The target is the recombination protein NinB.

Target sequence: MTKQTYLLRSEAIRNNAIDTILSLPLDDKSPHEIHVKEPKRTKAQNDRLWPMLQDVSRQVLWHGQRLAPEDWKDIFTALWLKTKKLEQRIVPGIDGGVVLLGVRTSKMRKASMTELIEIMFWFGAERNVRWSDDSRREYEWAQRTGKAA

Starting binder sequence: GFEKDLKKFKKLSKKLTARQLVRRAIKIARKFLRKAKKALKNNPEARAYLKSRVDRAISKLRQMARNGASPFDVFIYFKGFLRILLFQLSELQ

This is the structural model for those sequences.
Amino acid sequence: MTKQTYLLRSEAIRNNAIDTILSLPLDDKSPHEIHVKEPKRTKAQNDRLWPMLQDVSRQVLWHGQRLAPEDWKDIFTALWLKTKKLEQRIVPGIDGGVVLLGVRTSKMRKASMTELIEIMFWFGAERNVRWSDDSRREYEWAQRTGKAA
Amino acid sequence: GFEKDLKKFKKLSKKLTARQLVRRAIKIARKFLRKAKKALKNNPEARAYLKSRVDRAISKLRQMARNGASPFDVFIYFKGFLRILLFQLSELQ
């Protein structure tokens, strides 16, 4: 039997999960395992920038479109690169075109992350974004460095 | 540079009210415009563009103070804004 996952959103799904468990054979030597856990957060949702990207995504239409938090990350990091006079990475595509590589924010130094967060908060203020408590906590983290002047 | 101005602005953000901090931000923004006028003396369109950006930011800063924004929120906005202005000035020169 392949791995099965049930997201318990309704009684019908709950009952399907129960039926599956009841159908499993019992085996002393090789018993089945049942795992119950909360859904795993995506890598993007674990990003320190995620609360701010979500706030902007939910509240700002960009040229008439609602963009995903990941799209906003690309927009903000592109502006940040320009403010540093850094070029975006461009590599050849498989079919002969070019591909713009995104900025890896998971490996950014704190000073750079602080600058990016400041750009995001400035933009949100321009667009009357209401910042969540999570976003405010990330900004406070960006400012807490003690020895940084 | 503006590095010393921003250092002092950060220190004042911990001591001043939002309205007081906005007055200080306006002084720094006007210093920026004086420097931009000199740097762009042969480009009146660029000067007008940057002046328009600064005027809108001053209006926004005053709105933030009226609407109860914290001194910290004023600091955040203005530091980010000045960063973008300095970048735009370097592109327009």

All structures and binding outcomes here are computed predictions, and none comes from an experiment.

Problem. The first round makes F72Q/I76T/I84V in the binder's helix 4. How does predicted binding respond?

Solution. Predicted affinity rises sharply, and this design becomes the running best. Binder F72 and I76 both lay against target Y139. Their replacements hydrogen-bond to target Q143, Q72 through its backbone, while T76 keeps the contact with target F121 and adds E118. The smaller V84 retains target W122 but leaves L79. Polar partners may suit Q143, although no mutation can be credited alone.

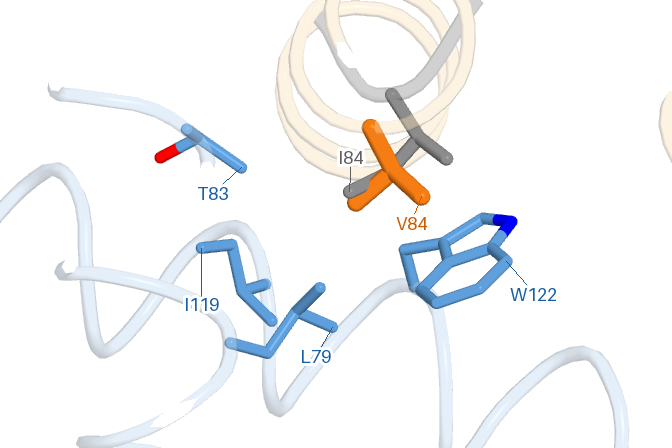
I84V beside target L79, T83, I119 and W122, with the old side chain gray, the new one orange and target residues blue. Dashes in these pictures mark polar contacts in a single prediction; the text goes by what most predictions agree on, which may be fewer bonds.

Problem. What follows from K60Q in binder helix 3 together with V84A in helix 4?

Solution. Computed binding drops steeply, so neither is kept. K60 hydrogen-bonded to target N128 and the A125 backbone, and V84 rested on target W122. The model cannot place the variant reliably. Alanine may be too small to cover the tryptophan, but K60Q could also contribute.

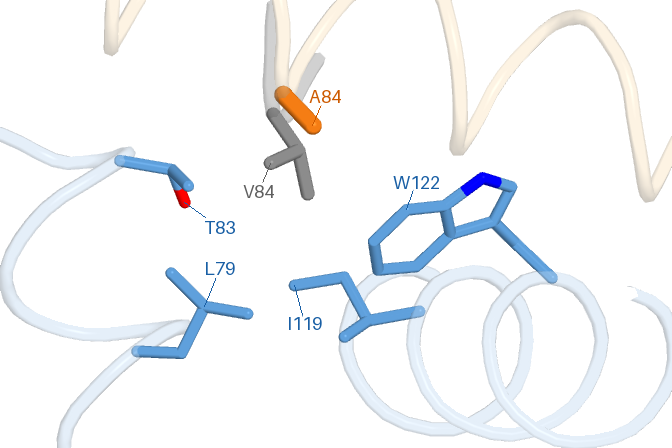
V84A overlaid on the earlier pose, near target I119 and W122.

Problem. How does the running best fare with D73S/R83Q/V84L, all in helix 4?

Solution. It is far less likely to bind, by the model, and the mutations are dropped. D73 hydrogen-bonded to target Q143, R83 formed a salt bridge with target E115, and V84 met W122. No dependable complex emerges. Glutamine cannot supply the charge for that bridge, which is one possible cause.

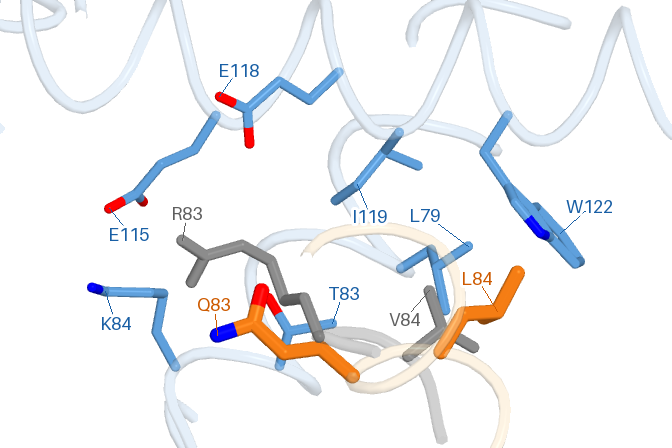
R83Q/V84L with target T83, E115, I119 and W122.

Problem. Binder R53 in helix 3 and G80 in helix 4 only graze the target. What does R53N/G80R do?

Solution. The pair is predicted to be strongly deleterious and is discarded. Both sat near target W122, with G80 also beside E118 and I119. The variant's placement is uncertain, but a glycine this close to the target may leave no room for arginine.

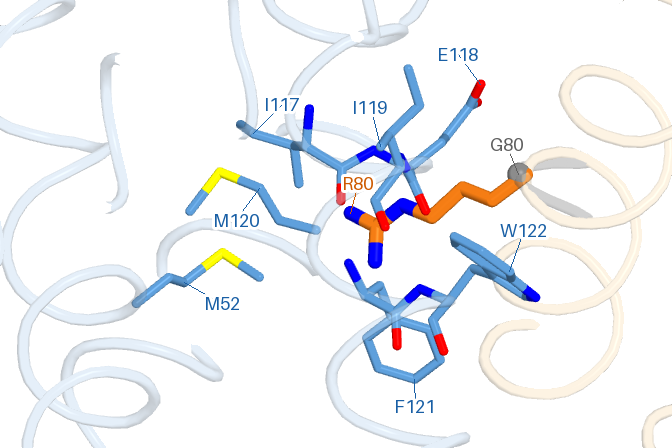
G80R overlaid on the earlier pose, near target E118, I119 and W122.

Problem. What is the effect of A57V in helix 3 with Y77W in helix 4?

Solution. Predicted affinity falls a long way, leaving the running best unchanged. Binder A57 brushed target E126, while Y77 hydrogen-bonded to it and lay against F121, W122 and A125. There is no trustworthy new structure. Tryptophan is bulkier and lacks the hydroxyl, so it may fit this site poorly.

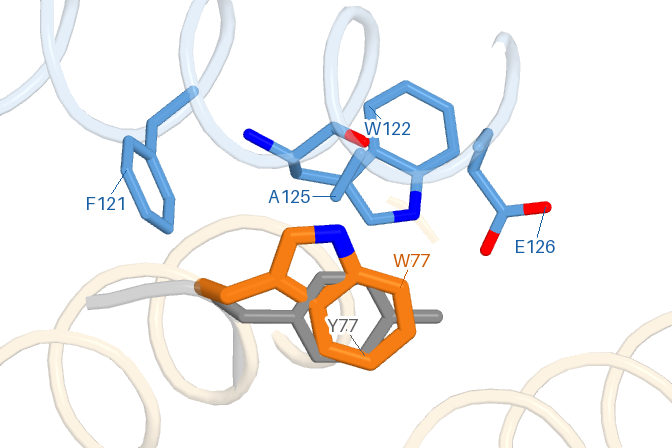
Y77W overlaid on the earlier pose, among target F121, W122, A125 and E126.

Problem. How does the model respond to K60I in helix 3 and F87M in helix 4?

Solution. The combination is predicted to be neutral and is not adopted. I60 replaces lysine's hydrogen bonds with packing on target A125 and E126, and binder R56 gains a bond to the E126 backbone. M87 keeps target K82 and T83 but loses L79. The hydrogen bonds of K60 therefore appear replaceable.

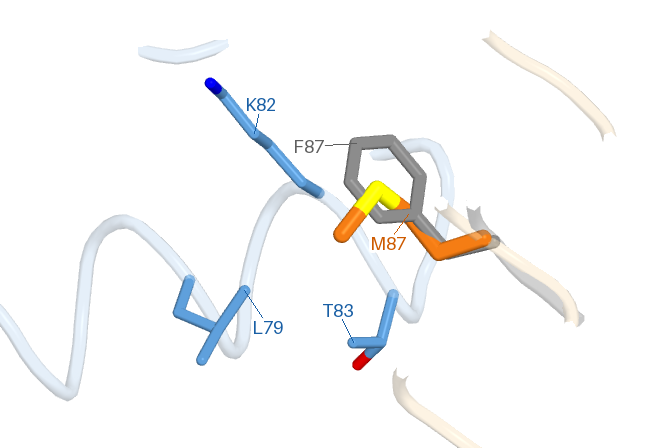
F87M beside target L79, K82 and T83.

Problem. What happens with R56Y in helix 3 and G80A/V84I in helix 4?

Solution. Computed binding goes down, and all are set aside. Locally, contact grows: Y56 bonds to the target's E126 backbone, A80 presses on target E118 and W122, and I84 reaches target L79. However, binder Q72 stops packing on Q143 and binder F81 leaves W122. The added bulk may shift helix 4 away from those partners.

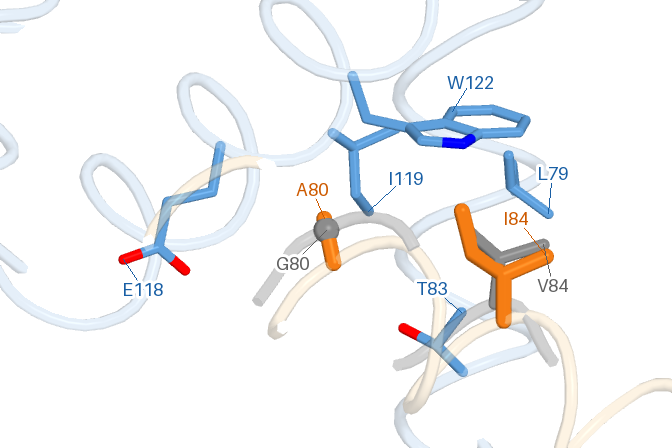
V84I/G80A with target L79, E118, I119 and W122.

Problem. This round combines K10R in helix 1 with K79P/G80A in helix 4. What is the outcome?

Solution. By the model, binding becomes less likely, so the running best stands. Proline gives up the contact of binder K79 with target E118 and tends to distort helices. R10 forms a salt bridge to E118 and A80 packs more closely than glycine, but binder R83 loses target E115 and I119. Disturbance of helix 4 plausibly outweighs the gains.

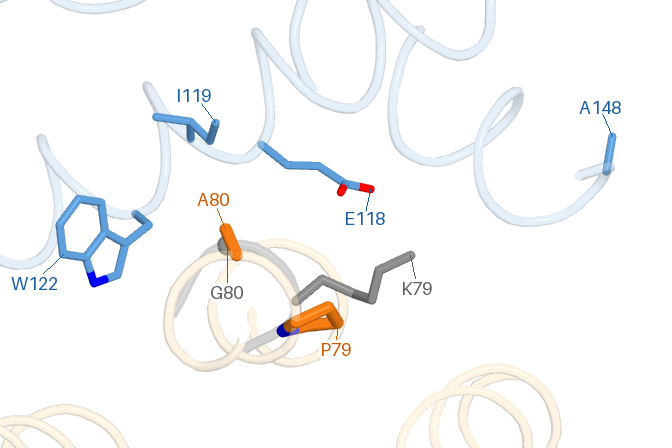
G80A/K79P near target E118, I119 and W122.

Problem. What comes of placing phenylalanines in helices 3 and 4 with A57F/D73F?

Solution. Predicted affinity falls heavily, and neither is retained. F57 finds no stable partner where alanine lightly touched target E126. F73 still meets target F121 but cannot make aspartate's hydrogen bond to Q143. That loss or a poorly accommodated ring could be responsible.

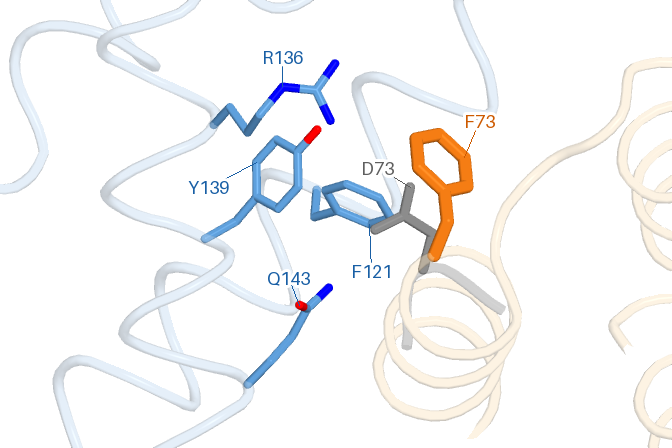
D73F with target F121, R136, Y139 and Q143.

Problem. How does helix 4 take Y77I/R83Y/S90E?

Solution. These mutations are predicted to be highly deleterious and are left behind. They remove the ring and hydroxyl that Y77 offered target W122 and E126, and the charge that R83 offered E115. S90 was only marginally in touch with target K85. Without a reliable complex, the first two losses are merely the likelier explanations.

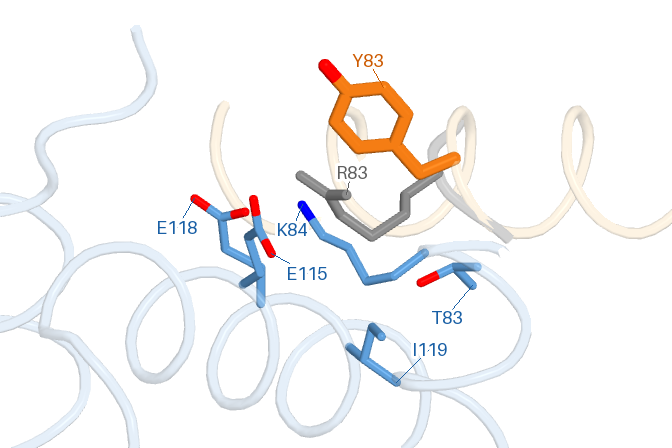
R83Y overlaid on the earlier pose, near target T83, K84, E115 and I119.

Problem. Does K10R/K11R in helix 1 alter predicted binding?

Solution. Computed binding goes up, making this the running best. Binder K10 only skimmed target G146 and A148, whereas R10 lies against K147 and hydrogen-bonds to its backbone. Arginine's broad hydrogen-bonding head may suit this terminal loop. Position 11 has no lasting target contact before or after, so its share is unexplained.

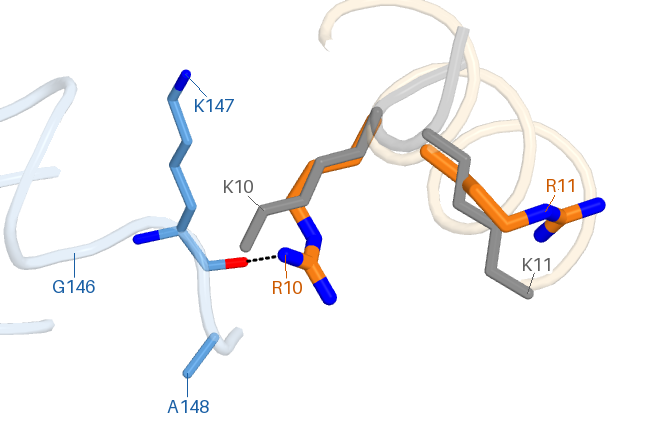
K10R/K11R near target G146, K147 and A148.

Problem. R56K in helix 3 and D73E in helix 4 both preserve charge. What results?

Solution. Predicted affinity holds about level, and the running best stays. K56 loses the salt bridge that R56 now makes with target E126. The longer E73 keeps target F121 and moves its hydrogen bond from Q143 to Y139, while binder R10 bonds to the Q143 backbone. These exchanges may offset one another.

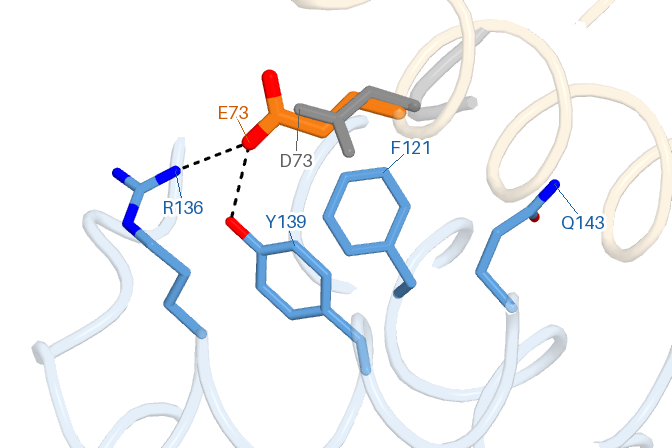
D73E with target F121, Y139 and Q143.

Problem. What does the model make of R10L in helix 1 with Y77I/G80N in helix 4?

Solution. Computed binding declines sharply, and the set is rejected. The mutations remove side chains that hydrogen-bonded to target K147 and E126, and enlarge the glycine facing W122. The binder has no well-defined position, so crowding and lost bonds cannot be told apart.

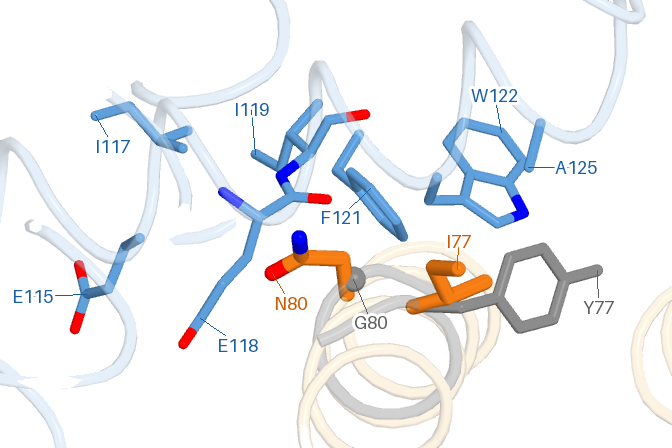
Y77I/G80N overlaid on the earlier pose, near target E118, F121, W122 and A125.

Problem. What if R10K restores lysine in helix 1 while D73Q removes a charge in helix 4?

Solution. The result is predicted to be neutral and is not carried forward. K10 bonds to the target's G146 backbone instead of K147, and binder E3, L6 and K7 settle against target A148 and A149. Q73 keeps F121 and bonds to Y139 instead of Q143. Neither arginine at 10 nor a negative charge at 73 seems essential.

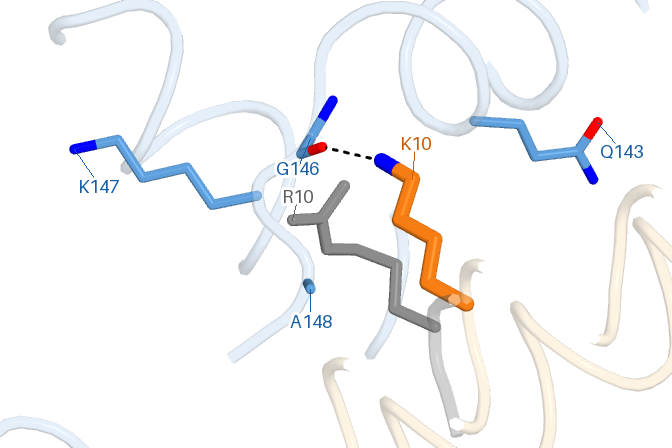
R10K beside target G146, K147 and A148.

Problem. How does R10Y in helix 1 with T76V in helix 4 compare with the running best?

Solution. Predicted affinity falls, so both are dropped. Y10 touches target K147 without the backbone bond. V76 packs widely but lacks the hydroxyl for bonding to target Q143. Binder Q72 and D73 also lose their bonds to Q143, with D73 turning to target R136 and Y139. The extra packing apparently fails to repay these losses.

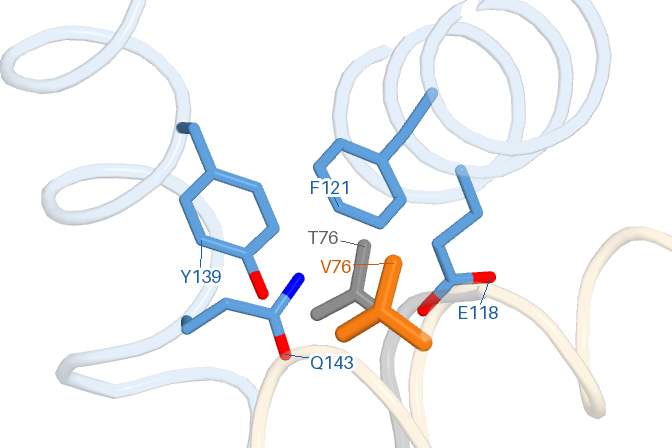
T76V among target E118, F121, Y139 and Q143.

Problem. What is the consequence of D73N/K79E in helix 4?

Solution. The variant is much less likely to bind, by the model, and is not kept. D73 bonded to target Q143, and K79 formed a salt bridge with target E118. No reliable arrangement is found. Since uncharged Q73 was tolerated, repulsion between binder E79 and target E118 is the stronger suspect.

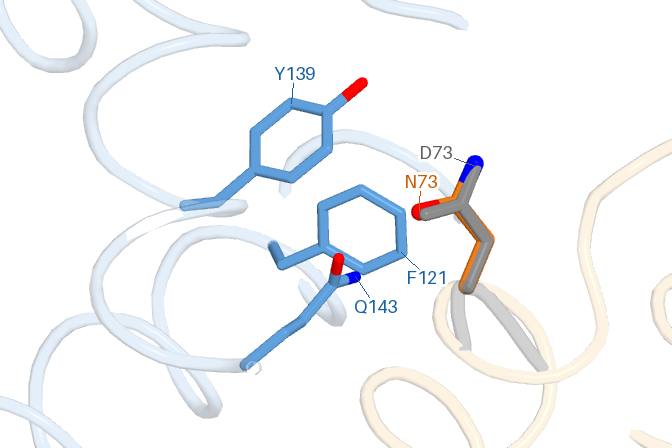
D73N overlaid on the earlier pose, near target F121, Y139 and Q143.

Problem. What does Y77L/K79Y/F87I do to helix 4's hold on the target?

Solution. Computed binding goes down markedly, and the mutations are discarded. L77 loses target F121, W122 and the hydrogen bond to E126. Y79 hardly reaches target E118, and I87 loses target L79. Binder R10 takes over the salt bridge to E118 but stops packing on K147, which seems poor compensation.

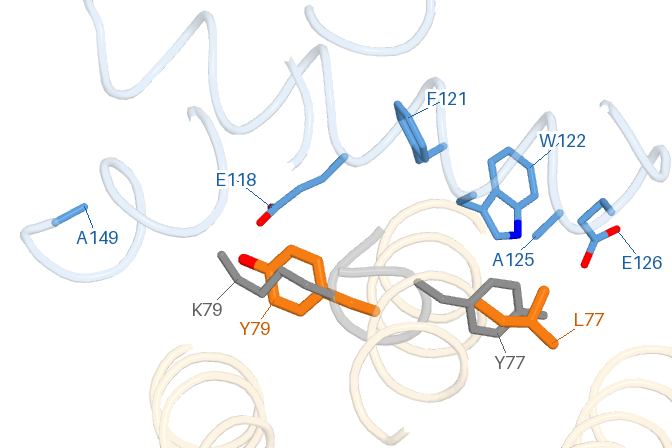
Y77L/K79Y with target E118, F121, W122, A125 and E126.

The overall best design carries K10R/K11R/F72Q/I76T/I84V and is predicted to bind far better than the starting binder.

Final sequence: GFEKDLKKFRRLSKKLTARQLVRRAIKIARKFLRKAKKALKNNPEARAYLKSRVDRAISKLRQMARNGASPQDVFTYFKGFLRVLLFQLSELQ

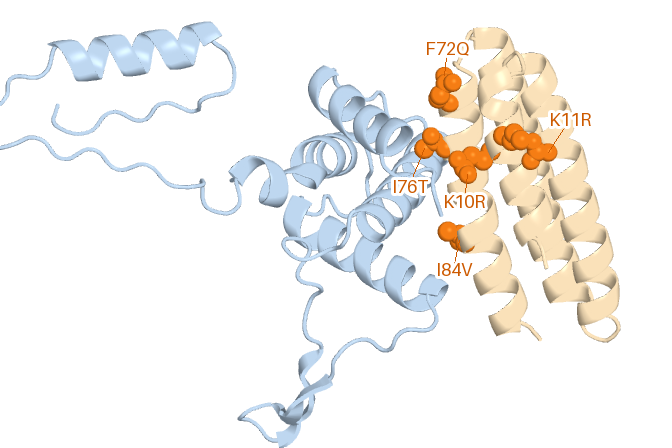
The final complex, with the target pale blue, the binder pale orange and side chains that differ from the start as orange spheres.

The predictions favor an interface carried by binder helix 4, though mutations always came in groups, so each preference is an inference. Q72, D73 and T76 offer hydrogen bonds to target Q143, and position 73 also tolerates glutamate or glutamine. Y77 combines a ring for target F121 and W122 with a hydroxyl for E126. Positive side chains at binder 79 and 83 match target E118 and E115. Glycine at 80 and valine at 84 suit the close approach to W122, while phenylalanine or methionine at 87 covers target K82 and T83. Outside this helix, the model favors arginine or lysine at 10 for the target's terminal loop and accepts lysine or isoleucine at 60.

The predictions argue against enlarging binder positions 57 or 80, replacing Y77 or V84, removing the positive charge at 79 or 83, putting proline in helix 4, and trading the hydrogen bonds around target Q143 for more hydrophobic contact.